The target was a bacterial thioredoxin-dependent peroxiredoxin.

Target sequence: MKLTAGQPAPDFKLTDQHGNEITLQQLKGSKVLLYFYPKANTPGCTIQACSLRDHWNELKKKGVTILGVSPDAPAAQKKFSDRYELNFPLLADTERHAAEAYGVWDKKSLYGKLFFGIIRSSFLIDEDGILIGVWYKVKPAETAGNALDLL

Starting minibinder sequence: GLSPEEKLKNLVEKKAKLIEEVDVDPEIAIELYPSPVEDHKDDGKKLLKRDKELLKIVEGESDEEFKKKYPKAKGVDRGYIVRLLKRSIKVLQ

Here is the predicted structure of the unmutated complex.
């Protein structure tokens, strides 16, 4: 089910690439830019992650914590993070529970065949855990700018 | 007809565009290749022959030569096209 701004952001409890457990509850008191990508270490996902890395200081000055989410296991997320010197947590949603809760695990079509996949999306969550920005089918390079335009 | 080099160029550019437009895990795109709708409408013998020929061409190139030949094919590299063609040959044999 697609989310809209003004509603509570769904909870999550996920492991980052370093083995740390990250929950939405822990992050209350700061804004969160939570984004979903289909697969670590692929061209679109790399563009997106590197763009966010390059805007990290600007977002931090506006009180924003960046979190990336994909179905990749923590080891794959760590290889991705190390390779591109990413400076924010990459959360392993291996069972796709967070993707389902955020409405980003959905039907895609290729060659007239249906399959389920991650819809590249981003969510800006305020200090109280309320969605203030929602972008489904976001372009990799636009993710940081979309959030900054609201701040 | 098209030369083998032109056929390879068309394949490379078509697959790069498809991955970008669908925003799909590129490995899923390999698993679904060849498409009976997009890639062939006849029996698989013509496609098998073509893809064997294209594999020989792309295997004979360096990564750097490939990048120079296909600057518009963002999101696919030489190794991706090799895997795609090997998948096609395996399926169609």

All structures and effects described here were predicted by computation, and none was tested experimentally.

In round 1, given D23W/S35M, the variant was expected to fall short of its parent, the starting design, in binding the target. Binder loop residue D23 had formed a backbone hydrogen bond with target K108 and a salt bridge with target R120, while S35 in binder helix 2 had rested against target Y111. The variant could not be placed reliably on the target. Loss of the negative charge was a plausible cause, although the mutations were not separated. Neither was kept.

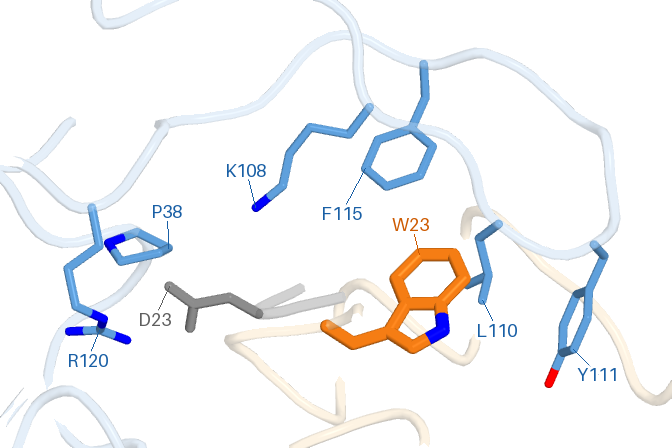
D23W overlaid on the parent's pose near target K108, F115 and R120, with the old side chain in gray, the new one in orange and target residues in blue. Each close-up shows one of several predicted models, with close polar atoms joined by dashes; the text follows the consensus of the predictions, so the two can differ.

In round 2, under D23G alone, predicted affinity went down, and no dependable binding mode emerged. Glycine retained a backbone but offered no carboxylate to target R120, and it may also have loosened the binder loop. This suggested that the aspartate side chain itself mattered, and the parent was retained.

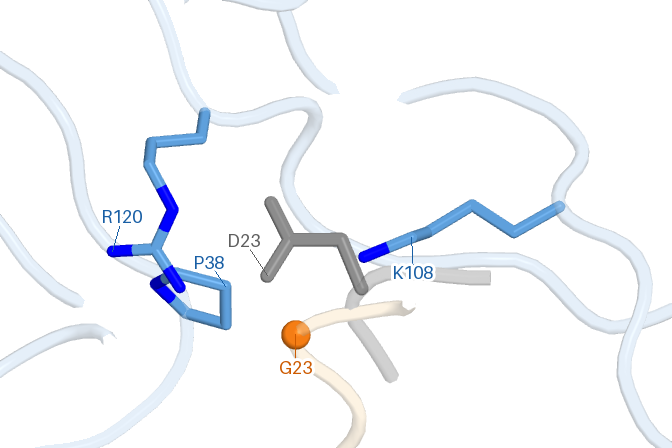
D23G beside target P38, K108 and R120.

In round 3, when L18Q/I28Y/G75V was put into the binder, predicted affinity rose. In binder helix 1, L18 had lain against target L110 and Y111, whereas the Q18 amide could hydrogen-bond to Y111. In helix 2, Y28 preserved the contact of I28 with target F115, now pairing aromatic rings. Binder loop residue V75 grazed target G44 and I47 as well as P43, which glycine had already brushed. No single mutation could be credited, and the variant became the parent.

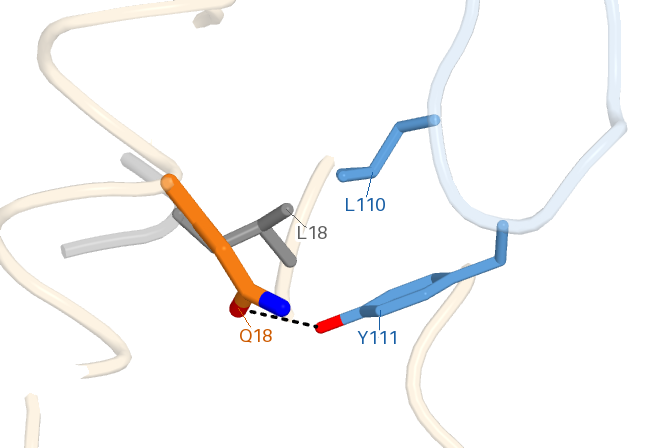
L18Q beside target L110 and Y111.

In round 4, given Y33F, the variant was expected to bind far more weakly than the parent. Y33 in binder helix 2 had packed against target Y111, and removing only its hydroxyl left the bound arrangement uncertain. The contacts did not explain so large an effect. Y33 was retained.

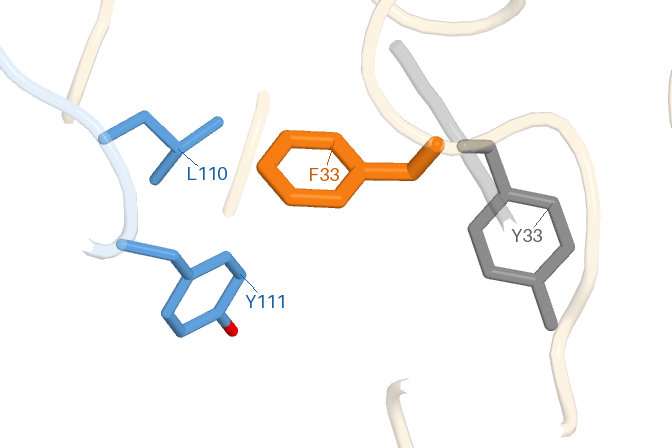
Y33F beside target L110 and Y111.

In round 5, under Q18S, modelled affinity held about steady. The shorter serine lost the hydrogen bond to target Y111 and only skimmed that residue and L110, while binder K15 gained packing against Y111. Either this compensated or the bond had contributed little. The parent kept Q18.

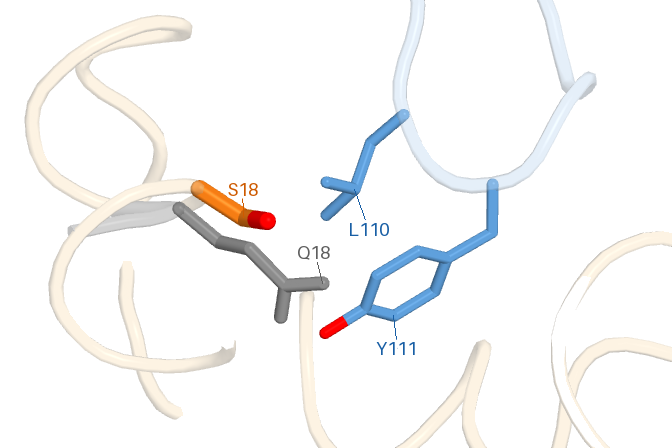
Q18S beside target L110 and Y111.

In round 6, when D23Q/D25W/V75Y was introduced, predicted affinity fell sharply. Binder loop residues D23 and D25 had formed salt bridges with target R120 and K39, respectively, and V75 had lightly touched target P43, G44 and I47. No credible complex was obtained. Removing the acids facing this basic surface probably hurt, though the added aromatic bulk could also have contributed. The variant was discarded.

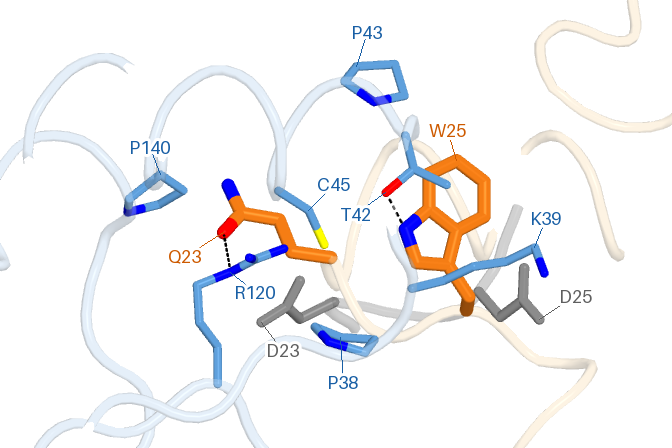
D23Q/D25W near target K39, T42, P43 and R120.

In round 7, given D23W/V76R/D77F, the variant was expected to fall far short of the parent in binding, and its position on the target was unresolved. Of these binder loop residues, V76 had only brushed target P43, and D77 had made no lasting contact. Loss of the D23 salt bridge to target R120 again offered an explanation, consistent with every earlier replacement there, but harm from the other mutations could not be excluded. The parent was unchanged.

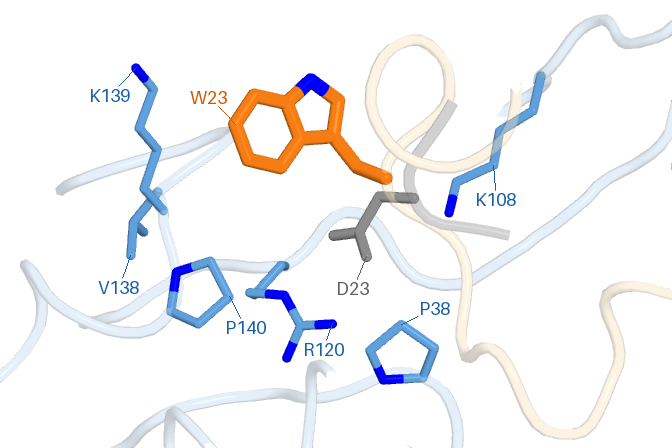
D23W overlaid on the parent's pose near target P38, K108, R120 and K139.

In round 8, under V22E/E27S/L32F, computed affinity went down steeply, with no reliable placement of the binder. V22 in binder helix 1 had met target K108 through packing and a backbone hydrogen bond. In helix 2, E27 had lacked a stable contact, whereas L32 had nestled among target L110, Y111, K113 and F115. A rigid phenyl ring may have fitted that patch poorly, or a charge at position 22 may have disturbed nonpolar packing. None of the mutations was kept.

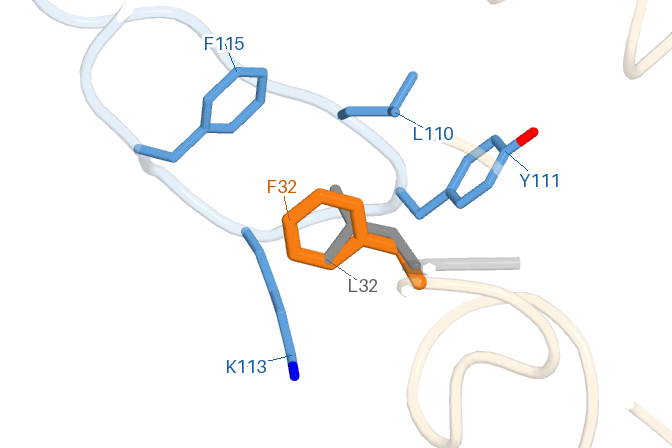
L32F among target L110, Y111, K113 and F115.

In round 9, when K74E/V75I was put into the binder, predicted affinity was little changed. Despite the charge reversal, loop position 74 remained marginal, grazing target P43 in addition to I47. The larger I75 settled against P43, and binder E38 gained contact with target Y111. These additions brought no evident benefit, and the parent was retained.

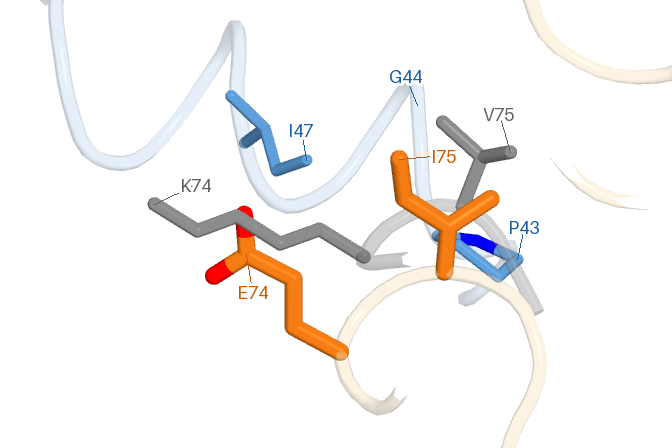
K74E/V75I near target P43, G44 and I47.

In round 10, given K15Q, the variant was expected to surpass the parent in binding by a wide margin. Both lysine and glutamine at this helix 1 position hydrogen-bonded to target Y111, so the visible differences lay elsewhere. Binder L32 gained a backbone hydrogen bond to target K113, binder P36 came to rest on target Y111 and K113, and binder Q18 lost its hydrogen bond to Y111. A shorter, neutral amide may have let helix 2 seat better while still satisfying the tyrosine. This variant became the parent.

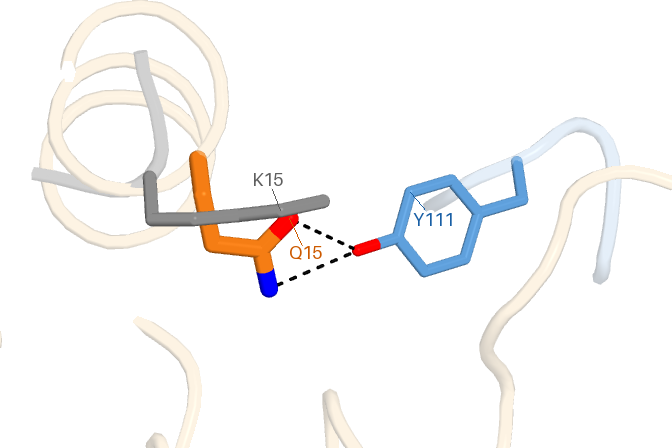
K15Q beside target Y111.

In round 11, under A29L/P36L, predicted affinity dropped greatly. In binder helix 2, A29 had just reached target L110 and Y111, and P36 had lain against target Y111 and K113. The variant yielded no trustworthy complex, possibly because one or both leucines crowded a closely fitting surface. It was not carried forward.

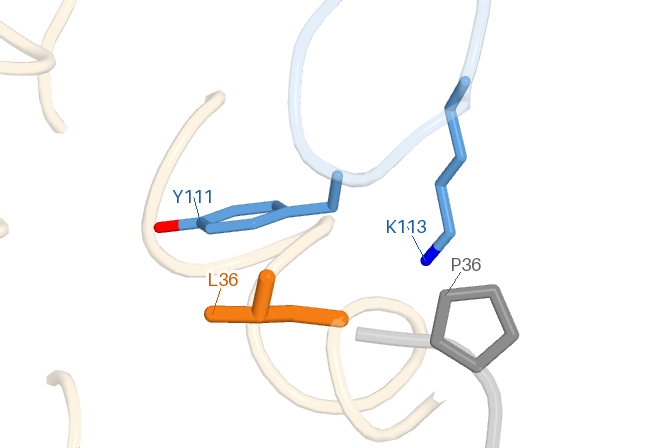
P36L overlaid on the parent's pose beside target Y111 and K113.

In round 12, when P34I/P36A was introduced, modelled affinity rose. Both binder positions actually lost contact: I34 gave up the light touch of P34 on target K113, and A36 only grazed target Y111 and K113. However, K113 exchanged its backbone hydrogen bond with binder L32 for a hydrogen bond with binder S35 and a salt bridge with binder D39. Proline lacks the amide hydrogen needed for regular helical bonding, so replacing the prolines may have reshaped helix 2 and aligned these polar side chains. Both mutations passed into the new parent.

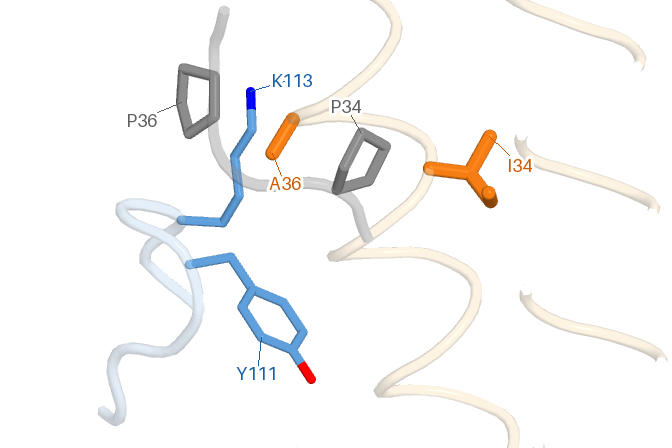
P34I/P36A near target Y111 and K113.

In round 13, given K74L, the variant was expected to roughly equal the parent in binding. Leucine, like lysine, made only glancing contact with target P43. Together with round 9, this suggested that the binder loop was fairly indifferent to charge at this position. K74 was retained.

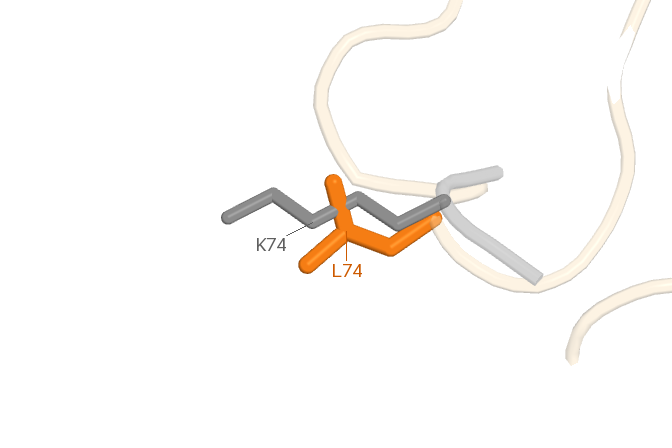
K74L, with no target residue close enough to be drawn.

In round 14, under D25E, predicted affinity went down. Binder D25 had packed against target K39 and T42 and formed a salt bridge with K39, whereas E25 kept only the packing against K39. Because the charge was unchanged, the extra methylene probably carried the carboxylate out of position. The mutation was dropped.

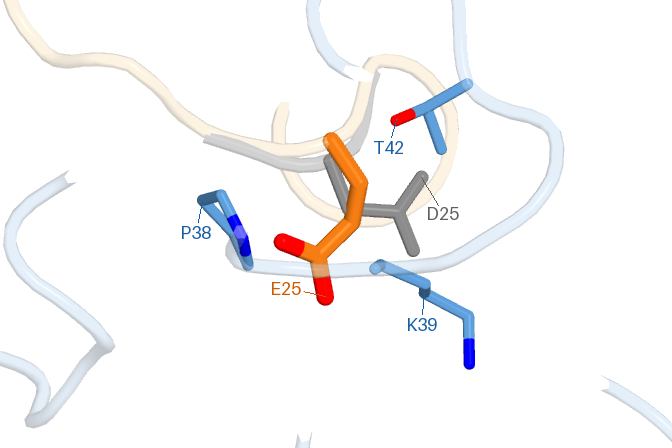
D25E beside target P38, K39 and T42.

In round 15, when D39G was put into the binder, computed affinity fell. The salt bridge from this helix 2 position to target K113 disappeared, and glycine made no persistent contact in its place. The lost charge pair was the likely cause, although glycine may also have destabilized the helix. D39 was kept.

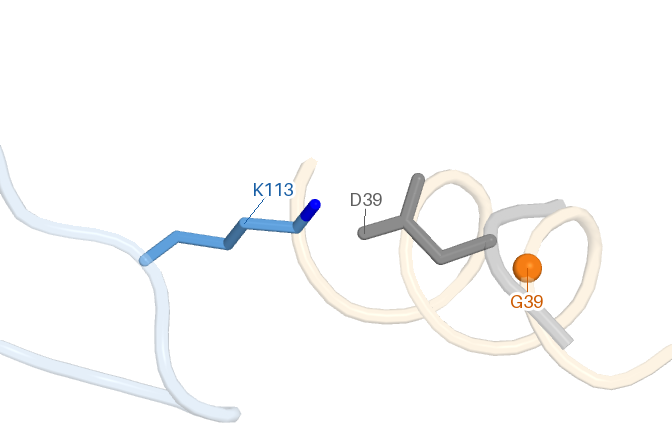
D39G beside target K113.

The best design was the one from round 12. It carried K15Q/L18Q/I28Y/P34I/P36A/G75V, had a confidently modelled interface and was predicted to bind far better than the starting design.

Final sequence: GLSPEEKLKNLVEKQAKQIEEVDVDPEYAIELYISAVEDHKDDGKKLLKRDKELLKIVEGESDEEFKKKYPKAKVVDRGYIVRLLKRSIKVLQ

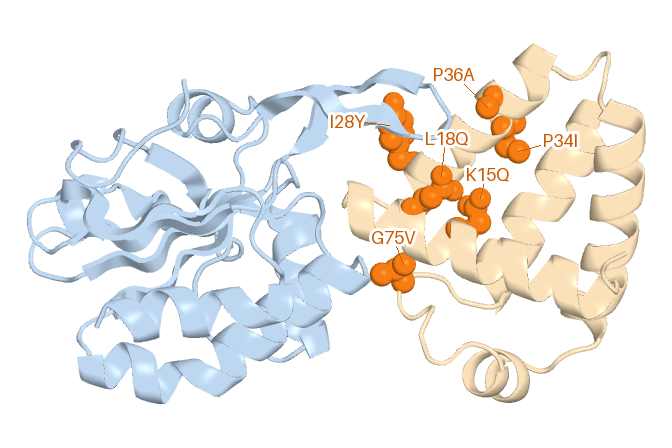
The whole final complex, with the target in pale blue, the binder in pale orange and side chains that differ from the start as orange spheres.

Overall, the predictions favored a binder that covered target L110, Y111 and F115 and met the surrounding basic residues with acids. Binder V22, V24 and L32 supplied aliphatic packing, Y28 and Y33 supplied aromatic contacts, and P26 rested on target T42 and P43. At binder position 15, neutral glutamine was strongly preferred to lysine as a partner for target Y111. Aspartates were favored at binder positions 23, 25 and 39, facing target R120, K39 and K113, respectively. Binder S35 and D39 engaged K113 once the prolines at 34 and 36 had been jointly replaced by isoleucine and alanine. Binder positions 18, 74 and 75 tolerated some variation. The predictions argued against replacing D23, lengthening D25, removing the D39 side chain or deleting the Y33 hydroxyl. Less certainly, because the mutations came in combination, they also disfavored a negative charge at binder position 22 and extra bulk at 29, 32 or 36.